Q: The target is bacterial thioredoxin: MAENSATVAVTDDSFNQDVLSSSTPVLVDFWATWCGPCKMVAPVLEEIASEKAGDLKVAKIDVDANPATARDFQVVSIPTLILFKDGQPVKRIVGAKGKAALLREIADDLG

The starting design is an 86-residue minibinder: GELRRELLREMLEVFEEHLEEYRRLKRGGSAEEIREFRKRVNDEFERRAKRKFGKEALEEFWEYISEKYGKYLLIPFDERIRRLRQ

Modelled complex:
Amino acid sequence: MAENSATVAVTDDSFNQDVLSSSTPVLVDFWATWCGPCKMVAPVLEEIASEKAGDLKVAKIDVDANPATARDFQVVSIPTLILFKDGQPVKRIVGAKGKAALLREIADDLG
Amino acid sequence: GELRRELLREMLEVFEEHLEEYRRLKRGGSAEEIREFRKRVNDEFERRAKRKFGKEALEEFWEYISEKYGKYLLIPFDERIRRLRQ
């Protein structure tokens, strides 16, 4: 697959550097390849990542391949989105949601 | 509604068709092989569901499942089948 993607793949090993140490807020998508509803969210996140570049970083972590981070942040269902700001989880969004709903959920935290 | 039950029936039917393969992979397969298996089974369900019921119906089904039963997506394949039959 040879696509340019605005979202960033992260792992258990890179999470501290790519998410927790980021100076930009990071919206993290916890997903898995076998998760049907996760596929519905993916194109929405690419749009958000493109539109908000510079103001918001959008990261994706495959919980099947990277179970430690999901455990550490108590992710017990997928898809789950967690917004991190200054290394802290500030918003948790559970379930597949559309673009307008996602932007509404995080608007106050992007200030 | 009735469409959600039809989609659930289709999903369980596809999963049950692959249950023997899962049992073999669980005993001797790698985590990567099991992950690839789960992706194949999900892709097959989606293909059948789109063909029989349409893309919009599948999307509504997934939205509902992810909000109400998202925990069942993270449990083992055979346990998922058992719980979803309830």
């Amino acid at each position: 697959m040879a696509e340019n993607s605005a979202t960033v793949a992260v792992t258990d090993d890179s999470f501290n550097q790519d998410v927790l140490s980021s100076s930009t807020p990071v919206l993290v998508d916890f997903w898995a390849t076998w998760c049907g509803p996760c596929k519905m969210v993916a194109p929405v996140l690419e749009e958000i990542a493109s539109e908000k570049a510079g103001d918001l970083k959008v990261a994706k972590i495959d919980v099947d391949a990277n179970p430690a981070t999901a455990r550490d942040f108590q992710v017990v269902s997928i898809p789950t989105l967690i917004l991190f700001k200054d290394g802290q989880p500030v918003k948790r969004i559970v379930g597949a949601k559309g673009k307008a709903a996602l932007l509404r959920e995080i608007a106050d935290d992007l200030g | 509604g009735e469409l959600r039950r039809e989609l659930l029936r289709e999903m369980l039917e596809v999963f049950e068709e692959h249950l023997e393969e899962y049992r073999r992979l669980k005993r001797g397969g790698s985590a990567e092989e099991i992950r690839e298996f789960r992706k194949r089974v999900n892709d097959e369900f989606e293909r059948r569901a789109k063909r029989k019921f349409g893309k919009e119906a599948l999307e509504e089904f997934w939205e509902y499942i992810s909000e109400k039963y998202g925990k069942y997506l993270l449990i083992p394949f055979d346990e998922r089948i058992r719980r979803l039959r309830q």

Which part of the target does it face?

A: The modelled site surrounds the target's active-site residues W34, C35, G36 and P37. Target K39 and M40 follow along a helix, while the V75 to P79 loop and the V94 to K97 stretch offer side chains and exposed backbone. T33, V63 and D64 complete the site. Every structure and outcome here is a computed prediction, untested by experiment.

Q: The first mutant is N42→A/W62→V. Binder N42, on helix 2, rests against target W34, and binder W62, on helix 3, covers target G36, P37 and M40. Is it tighter or looser than its parent, the starting design?

A: Looser, by prediction, and no reliable bound arrangement emerges. Both swaps shrink a contacting side chain, so lost packing is plausible, but neither can be blamed individually. The parent stays, since only an improved mutant replaces it.

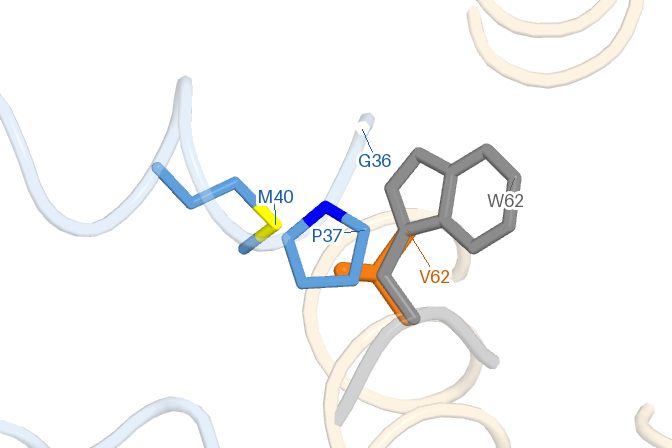
W62→V beside target G36, P37 and M40, with the old side chain gray, the new one orange and target residues blue. Each close-up shows one of several predicted models, with close polar atoms joined by dashes; the text follows the consensus of the predictions, so the two can differ.

Q: Binder R35, on helix 2, touches target D64. What does R35→F do to binding?

A: It weakens predicted binding and leaves the binder's placement uncertain. A rigid aromatic ring may be a poor neighbour for the target's aspartate.

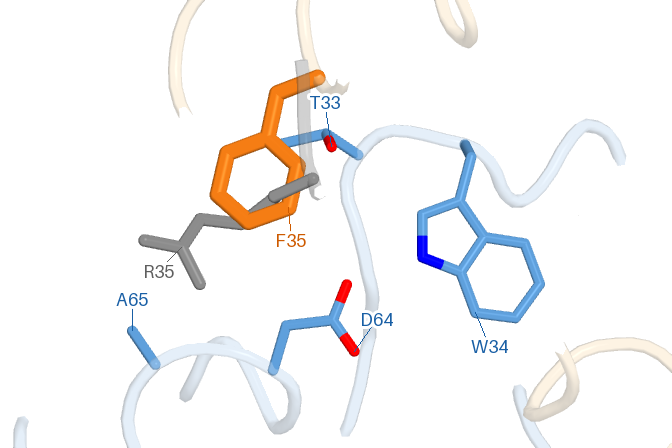
R35→F with target T33, W34 and D64.

Q: Binder E46, on helix 2, forms a salt bridge with target K39, and binder K71, on helix 3, touches target V76. Is E46→Y/K71→R predicted to bind more strongly?

A: No, it appears to bind more weakly, with no settled position. Tyrosine cannot keep the charge pair, which may matter, though the arginine could contribute too.

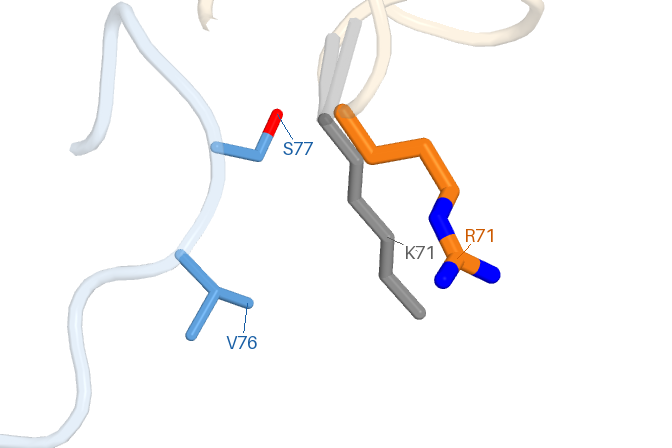
K71→R near target V76 and S77.

Q: E46→R alone changes that same partner of target K39. Is this mutant tighter or looser than the parent?

A: It is predicted to be looser. Its contacts cannot be assigned reliably, but a positive charge facing the target's lysine would likely turn attraction into repulsion.

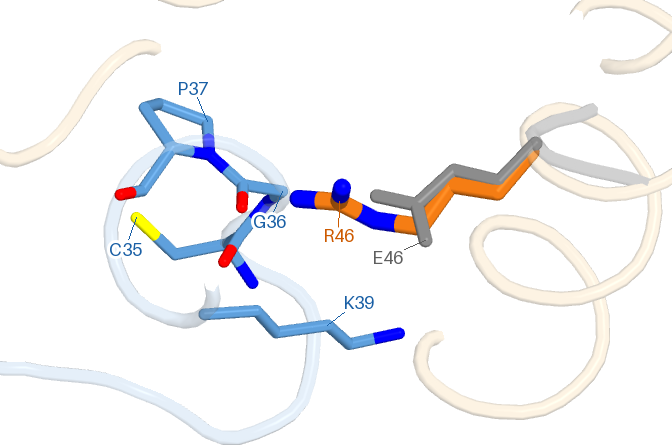
E46→R laid onto the parent's pose, with target G36, P37 and K39.

Q: And what does E46→Q do, again opposite target K39?

A: It weakens computed binding, and the docking is again unresolved. Glutamine has nearly glutamate's shape without its charge, so the swaps at binder position 46 together suggest that the negative charge itself matters.

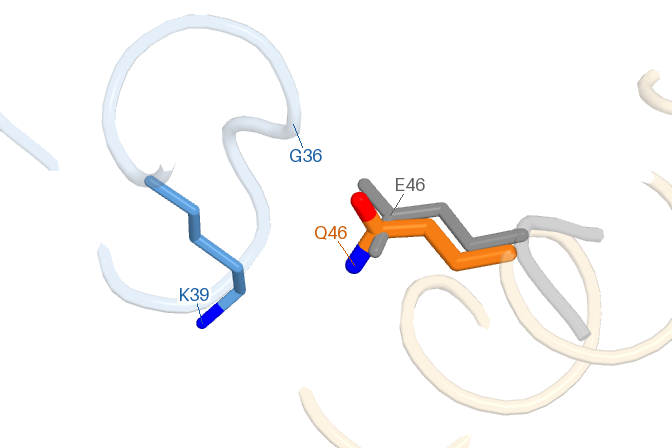
E46→Q with target G36 and K39.

Q: Binder L74, in the loop after helix 3, lies against target V76, S77 and I78. Is L74→R expected to bind more strongly?

A: No, more weakly, and the prediction offers no dependable complex. Leucine suits the nonpolar valine and isoleucine, whereas arginine's charge is probably costly to bury there.

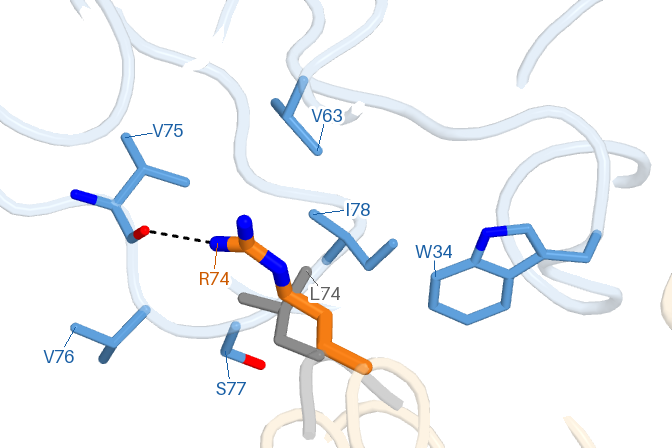
L74→R among target W34, V76, S77 and I78.

Q: W62→A changes the tryptophan over target G36, P37 and M40. Tighter or looser?

A: Neither; predicted affinity is about the parent's, and the swap is not kept. Alanine still touches target P37 and M40, but not G36. Binder E59 loses target M40, while binder L73 gains target W34. The large ring seems dispensable, which casts some suspicion on N42→A in the earlier pair, although valine at 62 need not behave like alanine.

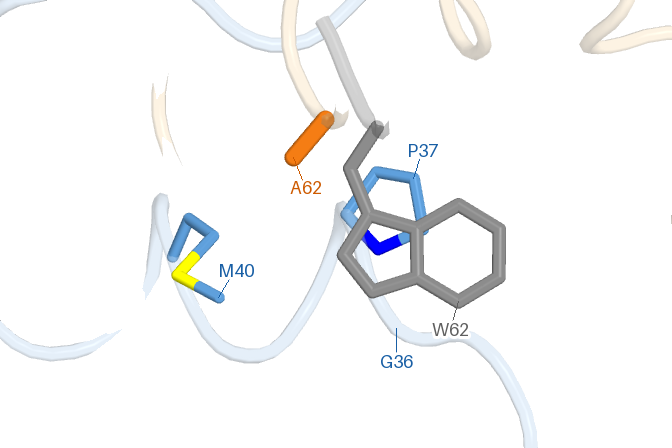
W62→A with target G36, P37 and M40.

Q: Binder L73, on helix 3, contacts target P37 and I78. What does L73→M do to binding?

A: It strengthens predicted binding, and this mutant becomes the parent. Methionine keeps target P37, gives up I78 and reaches W34 and C35. Its unbranched, flexible chain probably follows the active-site surface more closely while staying nonpolar.

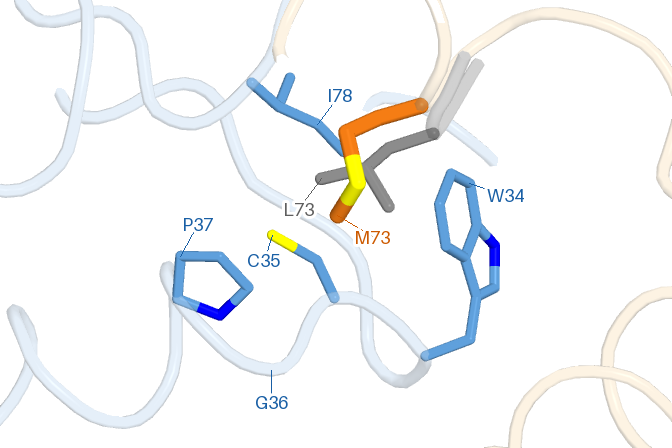
L73→M with target W34, C35, P37 and I78.

Q: Next is R38→K/W62→F/L74→Q. Binder R38, on helix 2, leans on target W34. Binder W62 covers target G36, P37 and M40, and binder L74 now meets target W34 as well as V76, S77 and I78. Is stronger binding predicted?

A: No, it appears far weaker, without a trustworthy bound structure. A polar glutamine in leucine's nonpolar patch is one suspect, but lysine also lacks arginine's flat group for lying against tryptophan. The effects of the three swaps cannot be separated.

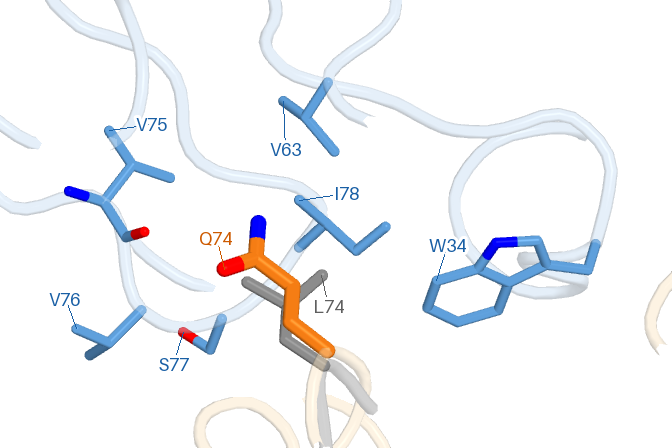
L74→Q with target W34, V76, S77 and I78.

Q: In E2→R/E67→Q/R80→Y, binder E2 on helix 1 and R80 on helix 4 have no lasting target contact, and E67 on helix 3 only grazes target K97. Tighter or looser than the parent?

A: Tighter, as computed, and all three swaps carry forward. Binder Q67 hydrogen-bonds to the backbone of target V94, and binder K39 gains contact with target W34. The new R2 and Y80 still do not engage the target. Glutamine can donate a hydrogen bond where glutamate cannot, an appealing explanation, but no mutant isolates it.

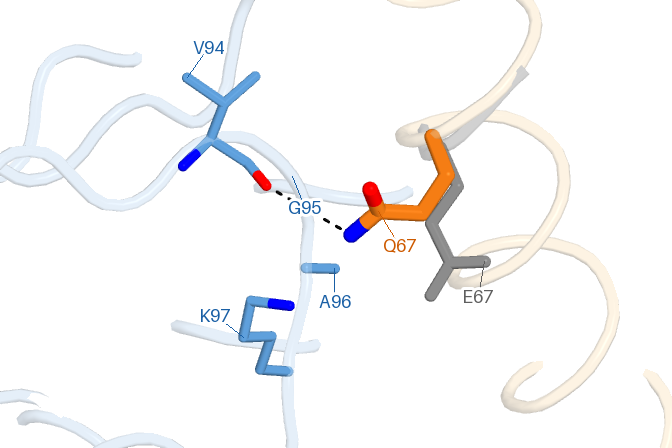
E67→Q beside target V94, G95, A96 and K97.

Q: Binder V41, on helix 2, makes no consistent contact with the target. What does V41→A do?

A: Nothing notable; predicted binding holds steady, and the parent keeps valine. Alanine makes no regular contact either, which fits the neutral result.

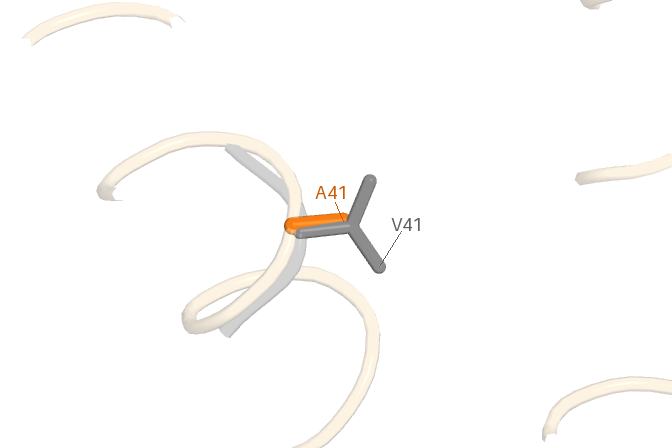
Binder V41→A, with no target residue close enough to draw.

Q: L74→Y returns to the leucine against target W34, V76, S77 and I78. Is it predicted to bind more strongly?

A: No, it appears to bind far more weakly. Tyrosine touches the same residues, but contacts elsewhere shift. Binder Q67 loses its hydrogen bond to target V94, and binder M73 loses target C35. Binder N42 trades packing against target W34 for a bond to its backbone, while binder R35 gains contact with W34 and a salt bridge to target D64. The larger ring may push the interface out of register, and the added contacts evidently do not compensate.

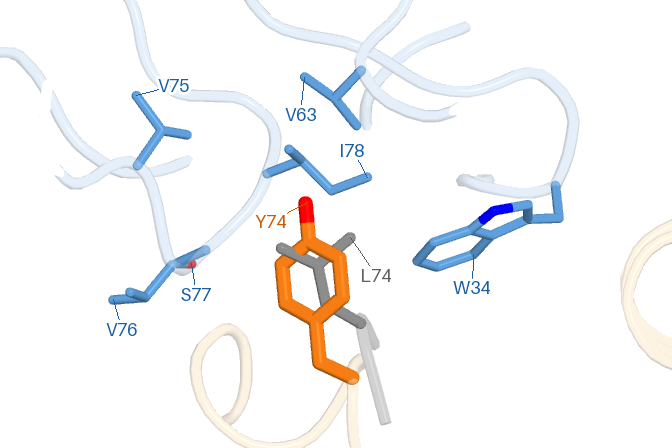
L74→Y with target W34, V76, S77 and I78.

Q: The binder's own K39, on helix 2, touches target T33 and W34. Binder S66, on helix 3, nestles against target P37, G95 and A96 and hydrogen-bonds to the A96 backbone. Is K39→R/S66→K tighter or looser?

A: Far looser in the prediction, with no convincing placement. Lysine probably cannot fit serine's snug space or reproduce its short-range bond, although K39→R may share responsibility.

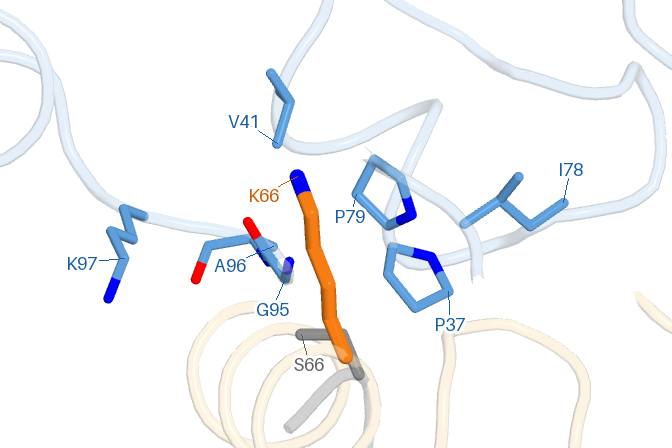
S66→K laid onto the parent's pose, with target P37, G95 and A96.

Q: Binder F37, on helix 2, has no persistent target contact. What does F37→M do to binding?

A: It strengthens modelled binding, giving a new parent. Methionine has no persistent contact either, so the contacts do not explain the gain. A change in the binder's internal packing is one possibility.

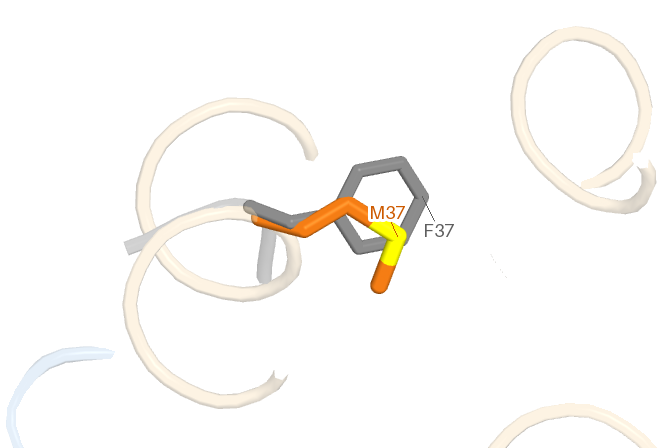
F37→M, with no target residue near enough to show.

Q: V41→A/I81→V pairs the earlier alanine swap with one on helix 4. Neither binder residue regularly touches the target. Is this mutant predicted to bind more strongly?

A: Yes, it appears to, and both swaps are kept. Neither new residue engages the target, but binder E63 now touches target M40. Smaller side chains might let the helices settle differently. Since V41→A alone is neutral in an earlier parent, the gain could come from I81→V, the pairing, or the presence of binder M37.

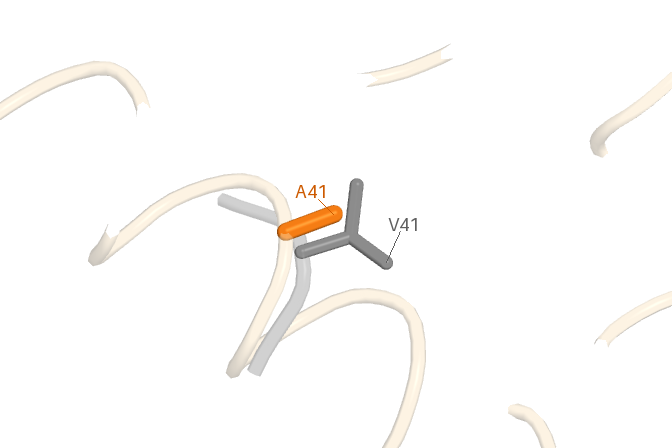
Binder V41→A, with no target residue within drawing range.

Q: Binder R35 now lies against target W34 and D64, while binder I75, in the loop, lacks a stable target contact. Is R35→L/I75→L tighter or looser than the parent?

A: It is predicted to be tighter and becomes the parent. Binder L35 keeps target D64 but not W34, and L75 has no stable contact, so the contacts offer little explanation. Leucine may fit position 35 better than the bulkier phenylalanine, but the parents differ, and I75→L could be responsible.

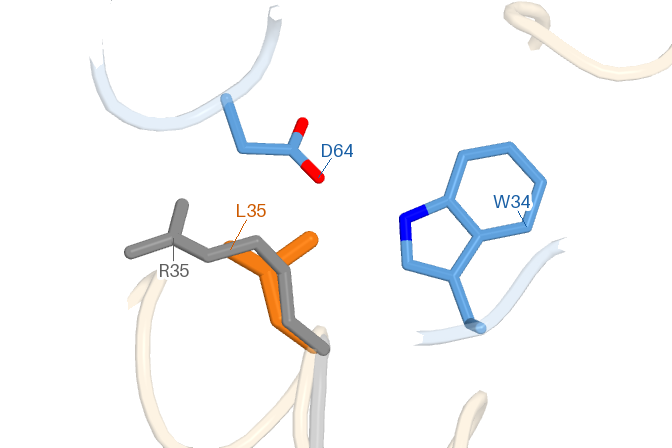
R35→L with target W34 and D64.

Q: Binder N42 rests against target W34 and, in this parent, hydrogen-bonds to the backbone of target G36. What does N42→H do?

A: It greatly weakens predicted binding. Histidine still touches target W34 but bonds to that residue's backbone instead of G36's. Binder K39 loses target T33, binder W62 loses target M40, and the backbone of binder G70 loses its hydrogen bond to target S77. Accommodating the ring probably shifts both contacting helices.

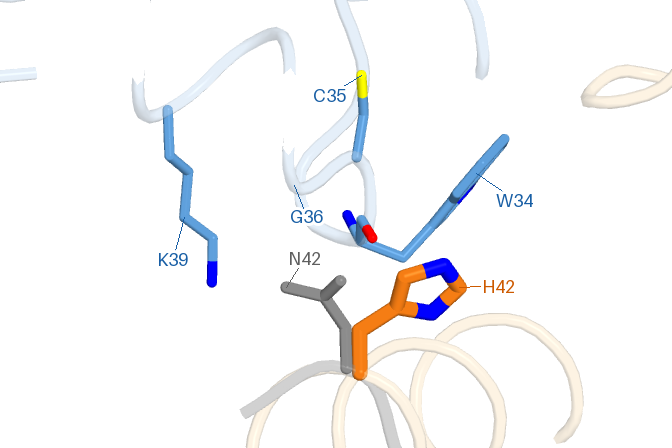
N42→H with target W34, C35, G36 and K39.

Q: Which design comes out best overall?

A: The parent carrying E2→R/R35→L/F37→M/V41→A/E67→Q/L73→M/I75→L/R80→Y/I81→V. It is predicted to bind far better than the starting design, and its interface is modelled with confidence.

Its sequence is: GRLRRELLREMLEVFEEHLEEYRRLKRGGSAEEILEMRKRANDEFERRAKRKFGKEALEEFWEYISQKYGKYMLLPFDEYVRRLRQ

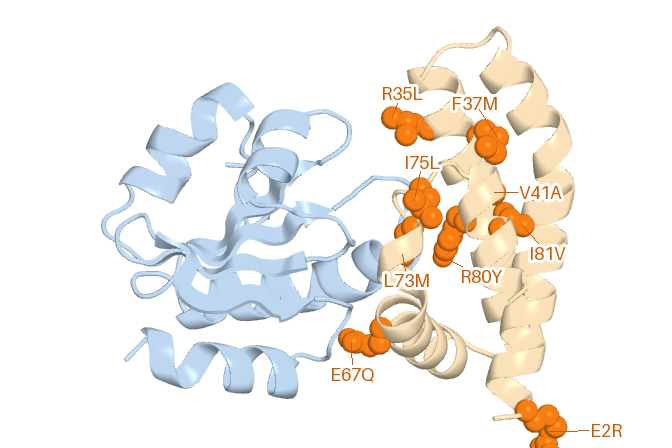
The final complex, with the target pale blue, the binder pale orange and side chains that differ from the start as orange spheres.

Q: What does this target want from a binder?

A: The predictions favor medium-sized nonpolar side chains beside the active site: methionine at binder 73 against target W34, C35 and P37, and leucine at binder 74 against target W34 and V76 to I78. Binder R38 and K39 also flank that tryptophan.

They also favor compact polar groups that meet the target's backbone, with binder N42 bonding to target G36, binder S66 to target A96 and binder Q67 to target V94, though the evidence for 66 and 67 comes from combined swaps. The backbone of binder G70 adds a bond to target S77. Target K39 pairs with binder D43 and E46, and position 46 appears to need its negative charge.

The predictions argue against arginine or tyrosine at binder 74, histidine at 42, phenylalanine at 35 and, less certainly, glutamine at 74 or a long side chain at 66. Binder position 62 tolerates alanine despite tryptophan's broad contact, while positions without direct contact, such as 37, can still improve predicted binding.